# A minibinder against a bacterial DUF4325 domain

The starting design was a helical minibinder of 91 residues, resting by its third and fourth helices against a bacterial DUF4325 domain-containing protein. All structures and binding effects described here were computed, and none was measured in the laboratory.

Target sequence: MTVTYKIQQFTKTSKQLSTRVLADTIADKIKSDQDSVDFTDVEMISSAFADELVFKLKEKDVNFHKVVLNPNQDVRTIFQIVNKRRSKLLKVN

Starting binder sequence: NEEEDESEEVLLSPETIAKFDKLIAKIQRVLKTANAEQKVALKRALTALQTAKKKGKVNYRKAYRQNFIPLLQIYSDDLDKVADDFFKIYQ

From the binder's third helix, Arg61 and Arg65 formed salt bridges with target Asp74, while Tyr64, Ile69 and Leu72 covered the hydrophobic target residues Met44, Ile78 and Ile81, respectively. From the fourth, Asp80 paired with target Arg85, Asp84 hydrogen-bonded to target Ser47, and Phe87 and Tyr90 lay against the target loops around Gln16 and Met44. Each step mutated the current lead, the best design up to that point, and was judged against it.

## 1. Positions 61 and 75

The first step put histidine in place of Arg61, which touched target Glu43 and paired with Asp74, and tryptophan in place of loop residue Tyr75, which lay against target Arg85 and Lys88. The variant was predicted to be a much weaker binder and was discarded. His61 only grazed target Glu43, and Trp75 kept just target Arg85. The lost salt bridge was a plausible cause, although neither mutation was isolated.

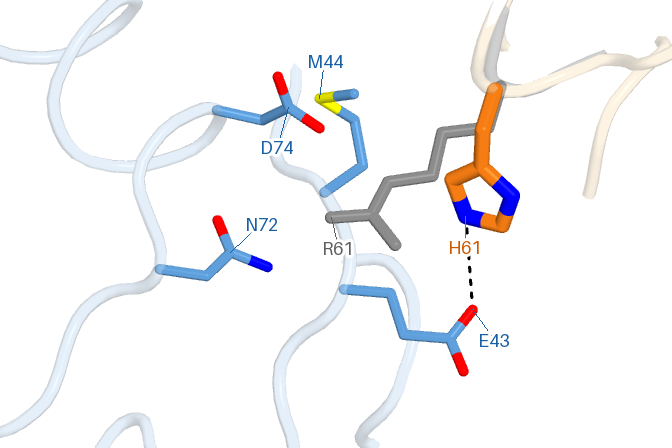
Histidine (orange) in place of binder Arg61 (gray), with target Glu43, Met44, Asn72 and Asp74 (blue). Only one of the repeated predictions is pictured each time, with dashes for its possible hydrogen bonds; the discussion ignores those that don't recur across predictions.

## 2. Positions 61 and 91

Tyrosine was introduced in place of Arg61, the partner of target Asp74, and threonine in place of terminal Gln91, which touched target Gln16 and hydrogen-bonded to Ser18. The computed outcome for target engagement was a large loss. Tyr61 met target Met44 and hydrogen-bonded to Asp74, while Thr91 touched its predecessor's partners without the hydrogen bond. Binder Tyr90 also lost its hydrogen bond to target Glu43. A neutral hydroxyl may have been a poor substitute for arginine's charge.

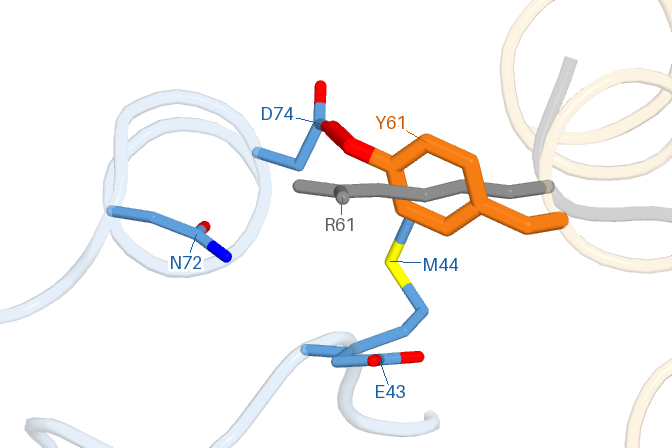
Tyrosine in place of binder Arg61, with target Glu43, Met44, Asn72 and Asp74.

## 3. Positions 80 and 90

This step placed alanine in place of Asp80, which paired with target Arg85, and arginine in place of Tyr90, which touched target Gln16 and Met44 and hydrogen-bonded to Glu43. Incorporating both was expected to reduce affinity, and the starting design remained the current lead. Ala80 scarcely reached the target, and Arg90 retained only target Gln16. Polar interactions had disappeared at both sites, so either could have been responsible.

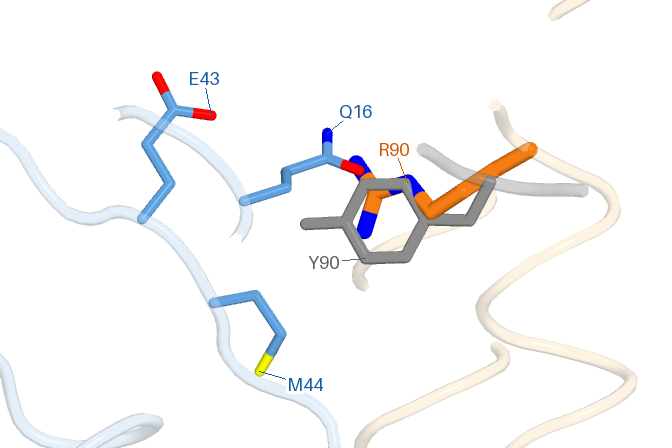
Arginine in place of binder Tyr90, with target Gln16, Glu43 and Met44.

## 4. Position 87

Valine was tried in place of Phe87, whose ring spanned target Gln16 to Ser18 and Met44 to Ser46. The calculations indicated that this favored complex formation, and the variant became the current lead. Val87 gave up target Leu17 and Ser18 but kept the rest. Binder Tyr64 and Asp84 gained hydrogen bonds to the backbone of target Ile45 and Ser47, respectively, suggesting that the smaller side chain let the binder settle closer.

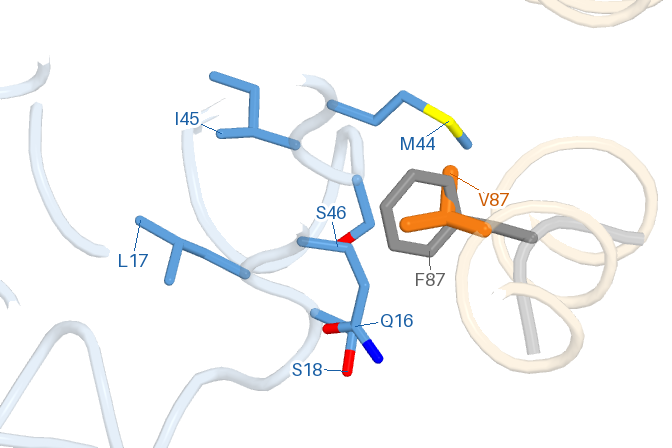
Valine in place of binder Phe87, with target Gln16 to Ser18 and Met44 to Ser46.

## 5. Positions 65 and 86

Leucine in place of Arg65, which formed a salt bridge with target Asp74, was combined with isoleucine in place of Phe86, which in the current lead touched target Met44. Predicted affinity fell sharply, and the pair was dropped. The variant could not be placed reliably on the target, leaving its contacts unknown. Removal of the charge, of the aromatic ring, or of both may have been the cause.

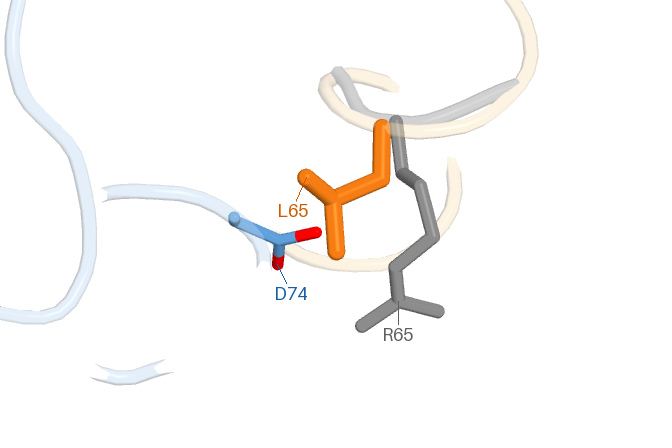
Leucine in place of binder Arg65 beside target Asp74, with the variant laid onto the earlier design's pose.

## 6. Position 84

Histidine was put in place of Asp84, which lay against target Ser46 and hydrogen-bonded to the Ser47 side chain and the backbone of Ser47 and Ala48. The prediction was a severe impairment. His84 merely brushed target Ser18, Ser46 and Ala48, with the hydrogen bonds gone. A small carboxylate is well suited to the exposed backbone amides at the start of a helix, an arrangement that the bulkier imidazole presumably could not reproduce.

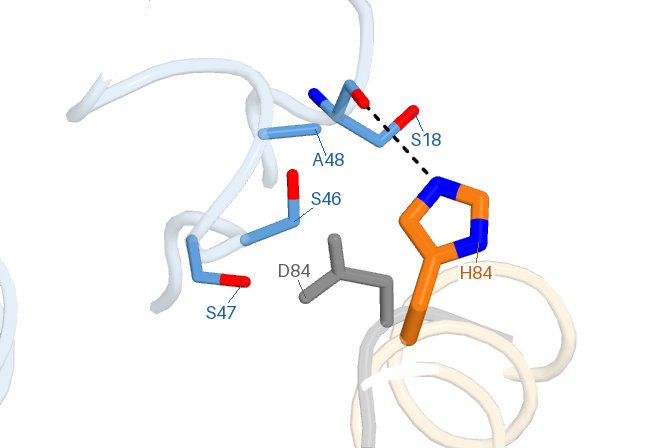
Histidine in place of binder Asp84, with target Ser18, Ser46, Ser47 and Ala48.

## 7. Position 75

Phenylalanine was tested in place of Tyr75, which rested on target Arg85. The variant was no different from the current lead in predicted binding and was not adopted. Phe75 kept the same contact, so the hydroxyl appeared dispensable.

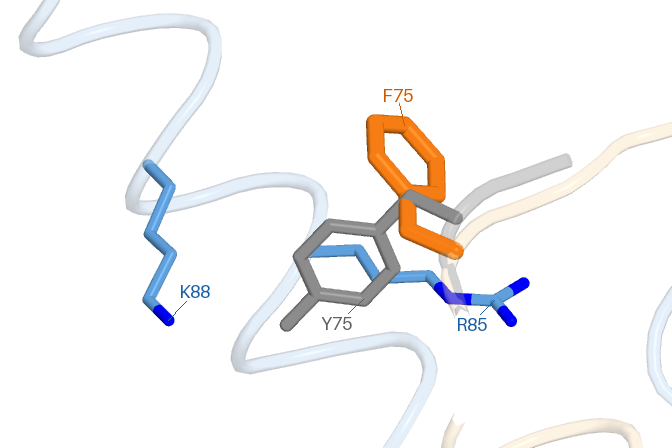
Phenylalanine in place of binder Tyr75, with target Arg85 and Lys88.

## 8. Position 87

Isoleucine was introduced in place of Val87, which touched target Gln16, Met44, Ile45 and Ser46. The modelled outcome was a loss, and valine stayed. Although larger, Ile87 no longer contacted target Ile45, and binder Phe86 parted from target Met44. Taken with the phenylalanine result, this suggested a shallow site where extra bulk hindered close approach.

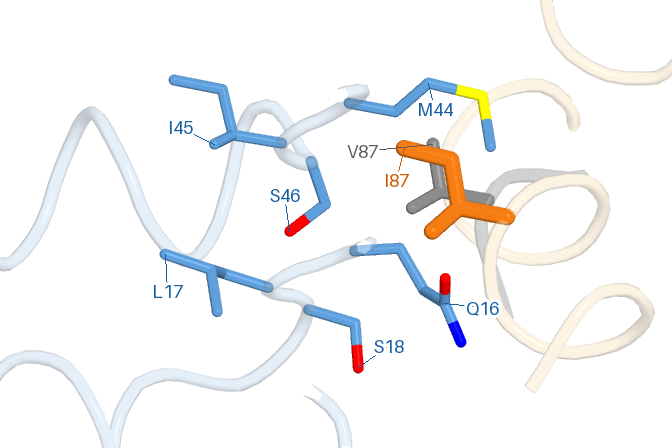
Isoleucine in place of binder Val87, with target Gln16 to Ser18 and Met44 to Ser46.

## 9. Positions 64 and 90

Phenylalanine went in place of Tyr64, which lay on target Met44 and Ile78 and hydrogen-bonded to the Ile45 backbone. Arginine went in place of Tyr90, which touched target Gln16 and Met44 and hydrogen-bonded to Glu43. Together they were predicted to boost affinity, and both joined Val87 in the current lead.

Phe64 preserved the hydrophobic contacts without the hydrogen bond. Arg90 kept target Gln16 and Met44 and formed a salt bridge with Glu43, despite the nearby positive charge of target Lys15. Binder Tyr60 also reached target Met44, and binder Arg61 and Ile69 closed against target Asp74. The new salt bridge may have helped, but it had not formed in step 3, and the gain could not be assigned to either mutation.

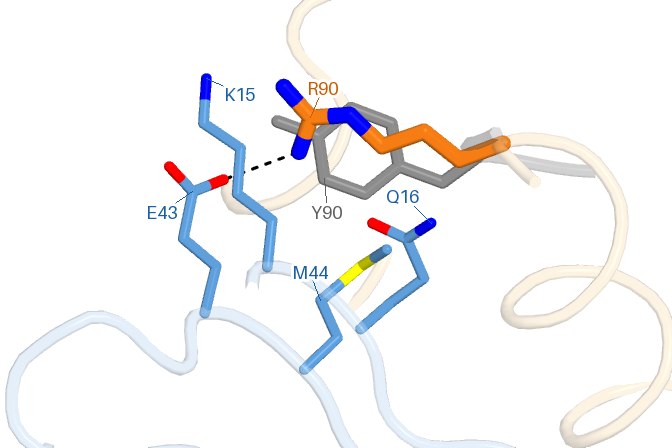
Arginine in place of binder Tyr90, with target Lys15, Gln16, Glu43 and Met44.

## 10. Positions 65 and 75

This step combined glutamate in place of Arg65, paired with target Asp74, and leucine in place of Tyr75, which lay on target Arg85. The calculations indicated that this strongly disfavored complex formation. Leu75 touched target Arg85 and Leu89, Glu65 sat near the like-charged target Asp74, and the binder shifted. Repulsion was a likely contributor, consistent with step 5, though Arg65 was never changed alone.

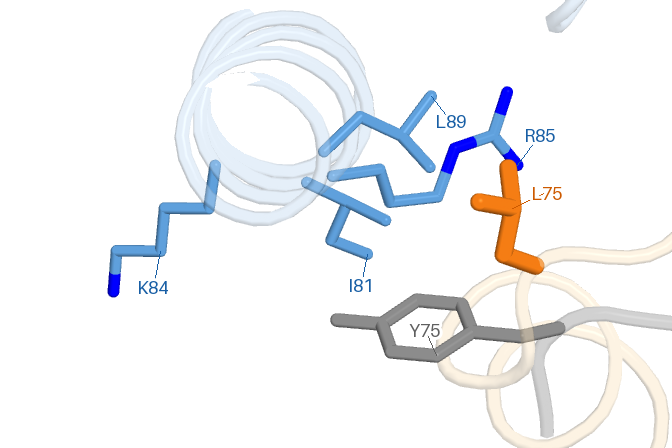
Leucine in place of binder Tyr75, with target Ile81, Lys84, Arg85 and Leu89.

## 11. Positions 22 and 66

Valine was put in place of Lys22 in the first helix, and glutamate in place of Gln66 in the third; neither original residue had a persistent target contact. Predicted affinity stayed about level, and the current lead stood. The new side chains also remained clear of the target, which probably explained the indifference.

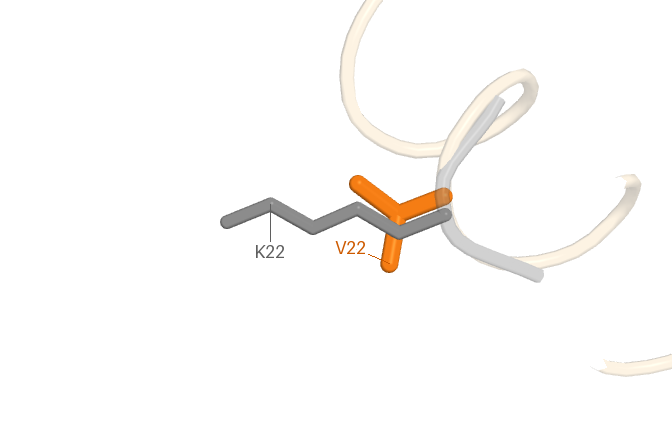
Valine in place of binder Lys22, with no target residue near enough to draw.

## 12. Position 59

Alanine was tried in place of Asn59, a loop residue just before the third helix with no lasting target contact. The computed result was a marked impairment, and asparagine was retained. Ala59 made no steady contact either, so direct interactions did not explain the result. Nearby, binder Tyr60 lost target Met44 and binder Arg61 loosened from target Asn72 and Asp74, while binder Phe68 and Ile69 gained target Ile78 and Thr77, respectively. Asparagine often caps the start of a helix, and may have held this one in position.

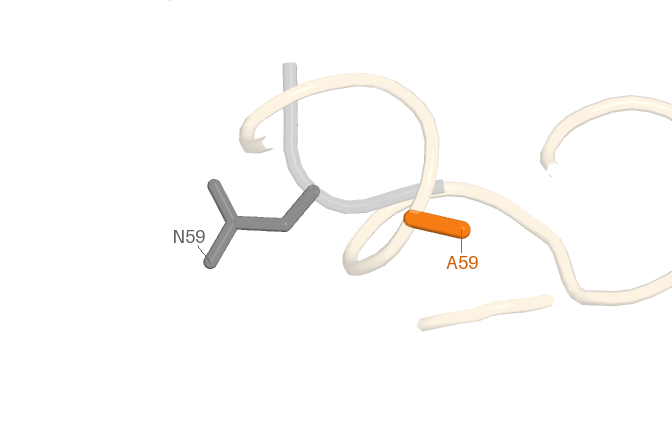
Alanine in place of binder Asn59, with the old binder laid onto the new pose and no target residue near enough to draw.

## 13. Positions 49 and 80

Valine in place of Leu49, a second-helix residue away from the target, accompanied histidine in place of Asp80, the salt-bridge partner of target Arg85. The variant was predicted to bind about as well as the current lead and was set aside. Val49 stayed out of the interface, while His80 lay against target Arg85 and hydrogen-bonded to it, perhaps compensating for the lost charge pair.

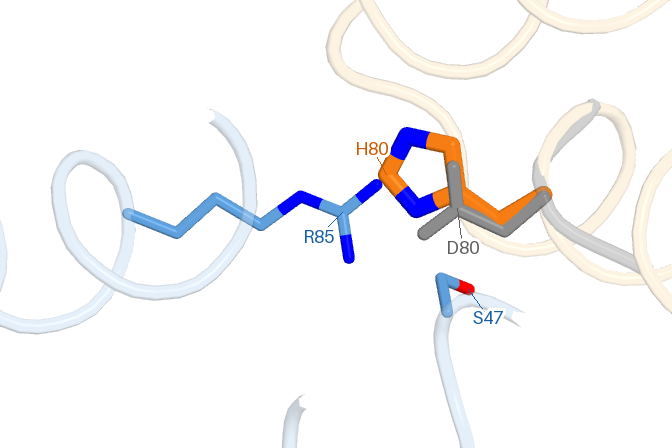
Histidine in place of binder Asp80, with target Ser47 and Arg85.

## 14. Positions 80 and 88

Histidine in place of Asp80, which paired with target Arg85, was next combined with alanine in place of binder Lys88, which grazed target Ser18. The expected outcome was essentially no change. His80 again hydrogen-bonded to target Arg85, and Ala88 was as peripheral as the lysine had been.

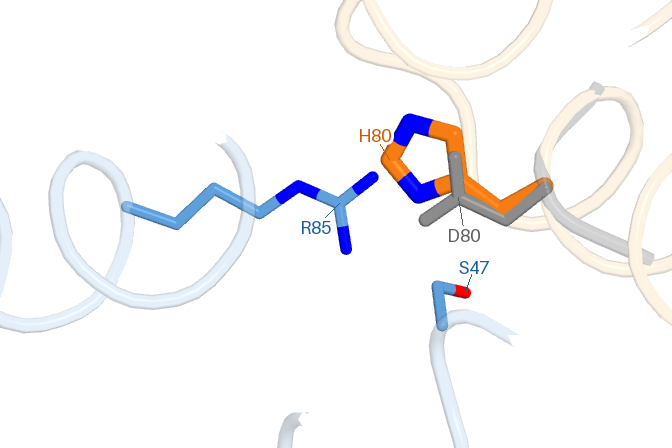
Histidine in place of binder Asp80, shown beside target Ser47 and Arg85.

## 15. Position 80

Histidine in place of Asp80, opposite target Arg85, was then examined alone. It was not predicted to alter affinity appreciably, and aspartate stayed. The same hydrogen bond formed, while binder Ile69 and Tyr75 lost target Asp74 and Arg85, respectively, as in the preceding two steps. A polar partner for this arginine apparently sufficed without a negative charge.

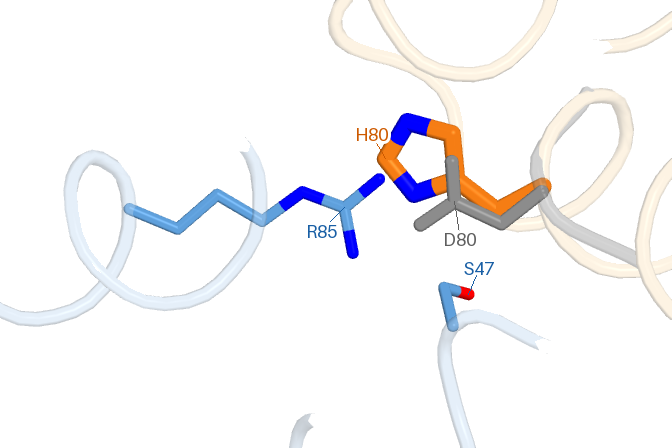
Target Ser47 and Arg85 beside histidine in place of binder Asp80.

## 16. Position 25

Leucine was introduced in place of Ala25, which lay in the first helix without steady target contact. The calculations indicated a neutral effect on complex formation, and the mutation was not kept. Leu25 was evidently too remote to contribute.

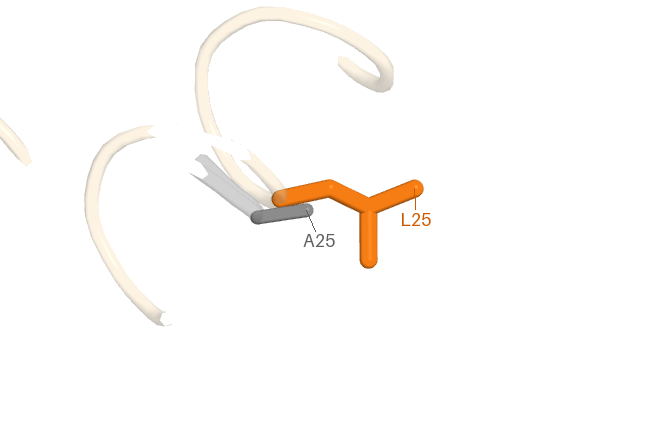
Leucine in place of binder Ala25, with no target residue near enough to draw.

## 17. Position 40

Lysine was tested in place of Val40, a second-helix residue outside the interface. Affinity was expected to stay much the same, leaving the current lead unchanged. The added charge found no partner on the target.

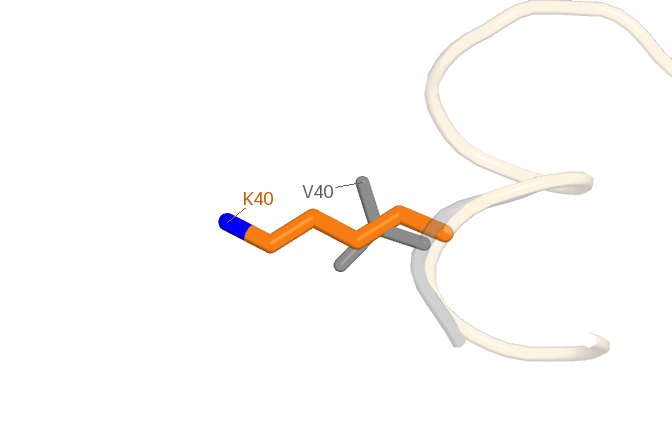
Lysine in place of binder Val40, with no target residue near enough to draw.

## 18. Position 56

Proline was put in place of Gly56, a loop residue with no persistent target contact. The prediction amounted to a draw, and glycine was retained. Pro56 also stayed off the target. Binder Lys88 gained target Ser18, while binder Tyr60 and Val87 lost target Met44 and Ser46, adjustments that seemed to matter little overall.

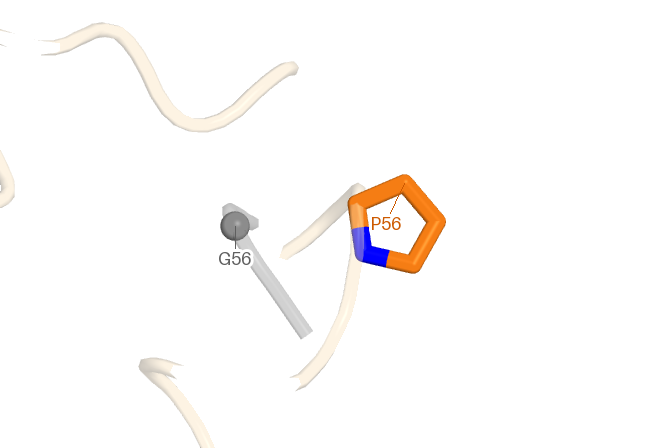
Proline in place of binder Gly56, with no target residue near enough to draw.

## The resulting design and the target's preferences

The best design was that of step 9, carrying phenylalanine in place of Tyr64, valine in place of Phe87 and arginine in place of Tyr90. It was predicted to bind far better than the starting design, with a confidently modelled interface.

Final binder sequence: NEEEDESEEVLLSPETIAKFDKLIAKIQRVLKTANAEQKVALKRALTALQTAKKKGKVNYRKAFRQNFIPLLQIYSDDLDKVADDFVKIRQ

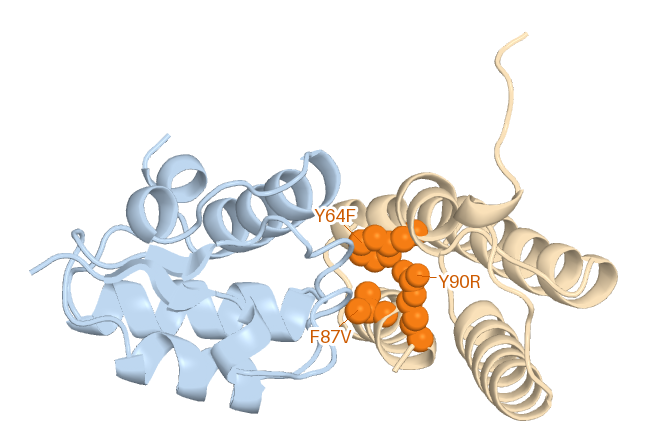
The final complex, with the target pale blue, the binder pale orange and side chains that differ from the start shown as orange spheres.

The predictions favored a hydrophobic center bordered by matched polar groups. Binder Phe64, Ile69 and Leu72 covered target Met44, Ile78 and Ile81, although positions 69 and 72 were never varied. The clearest preferences were for a small hydrophobic valine at binder position 87 and an aspartate at 84, facing the backbone of target Ser47 and Ala48. Arginines at 61 and 65 appeared to suit target Asp74, and arginine at 90, in company with Phe64, suited target Glu43, though all this evidence came from paired mutations. Around target Arg85, either aromatic tyrosine or phenylalanine served at binder position 75, and either aspartate or histidine at 80.

The calculations argued against extra bulk at binder position 87, histidine at 84 and, less directly, removing or reversing the positive charge opposite target Asp74. Most mutations away from the interface made little predicted difference, but the predictions favored keeping binder Asn59, which seemed to support the binding helix without itself holding the target.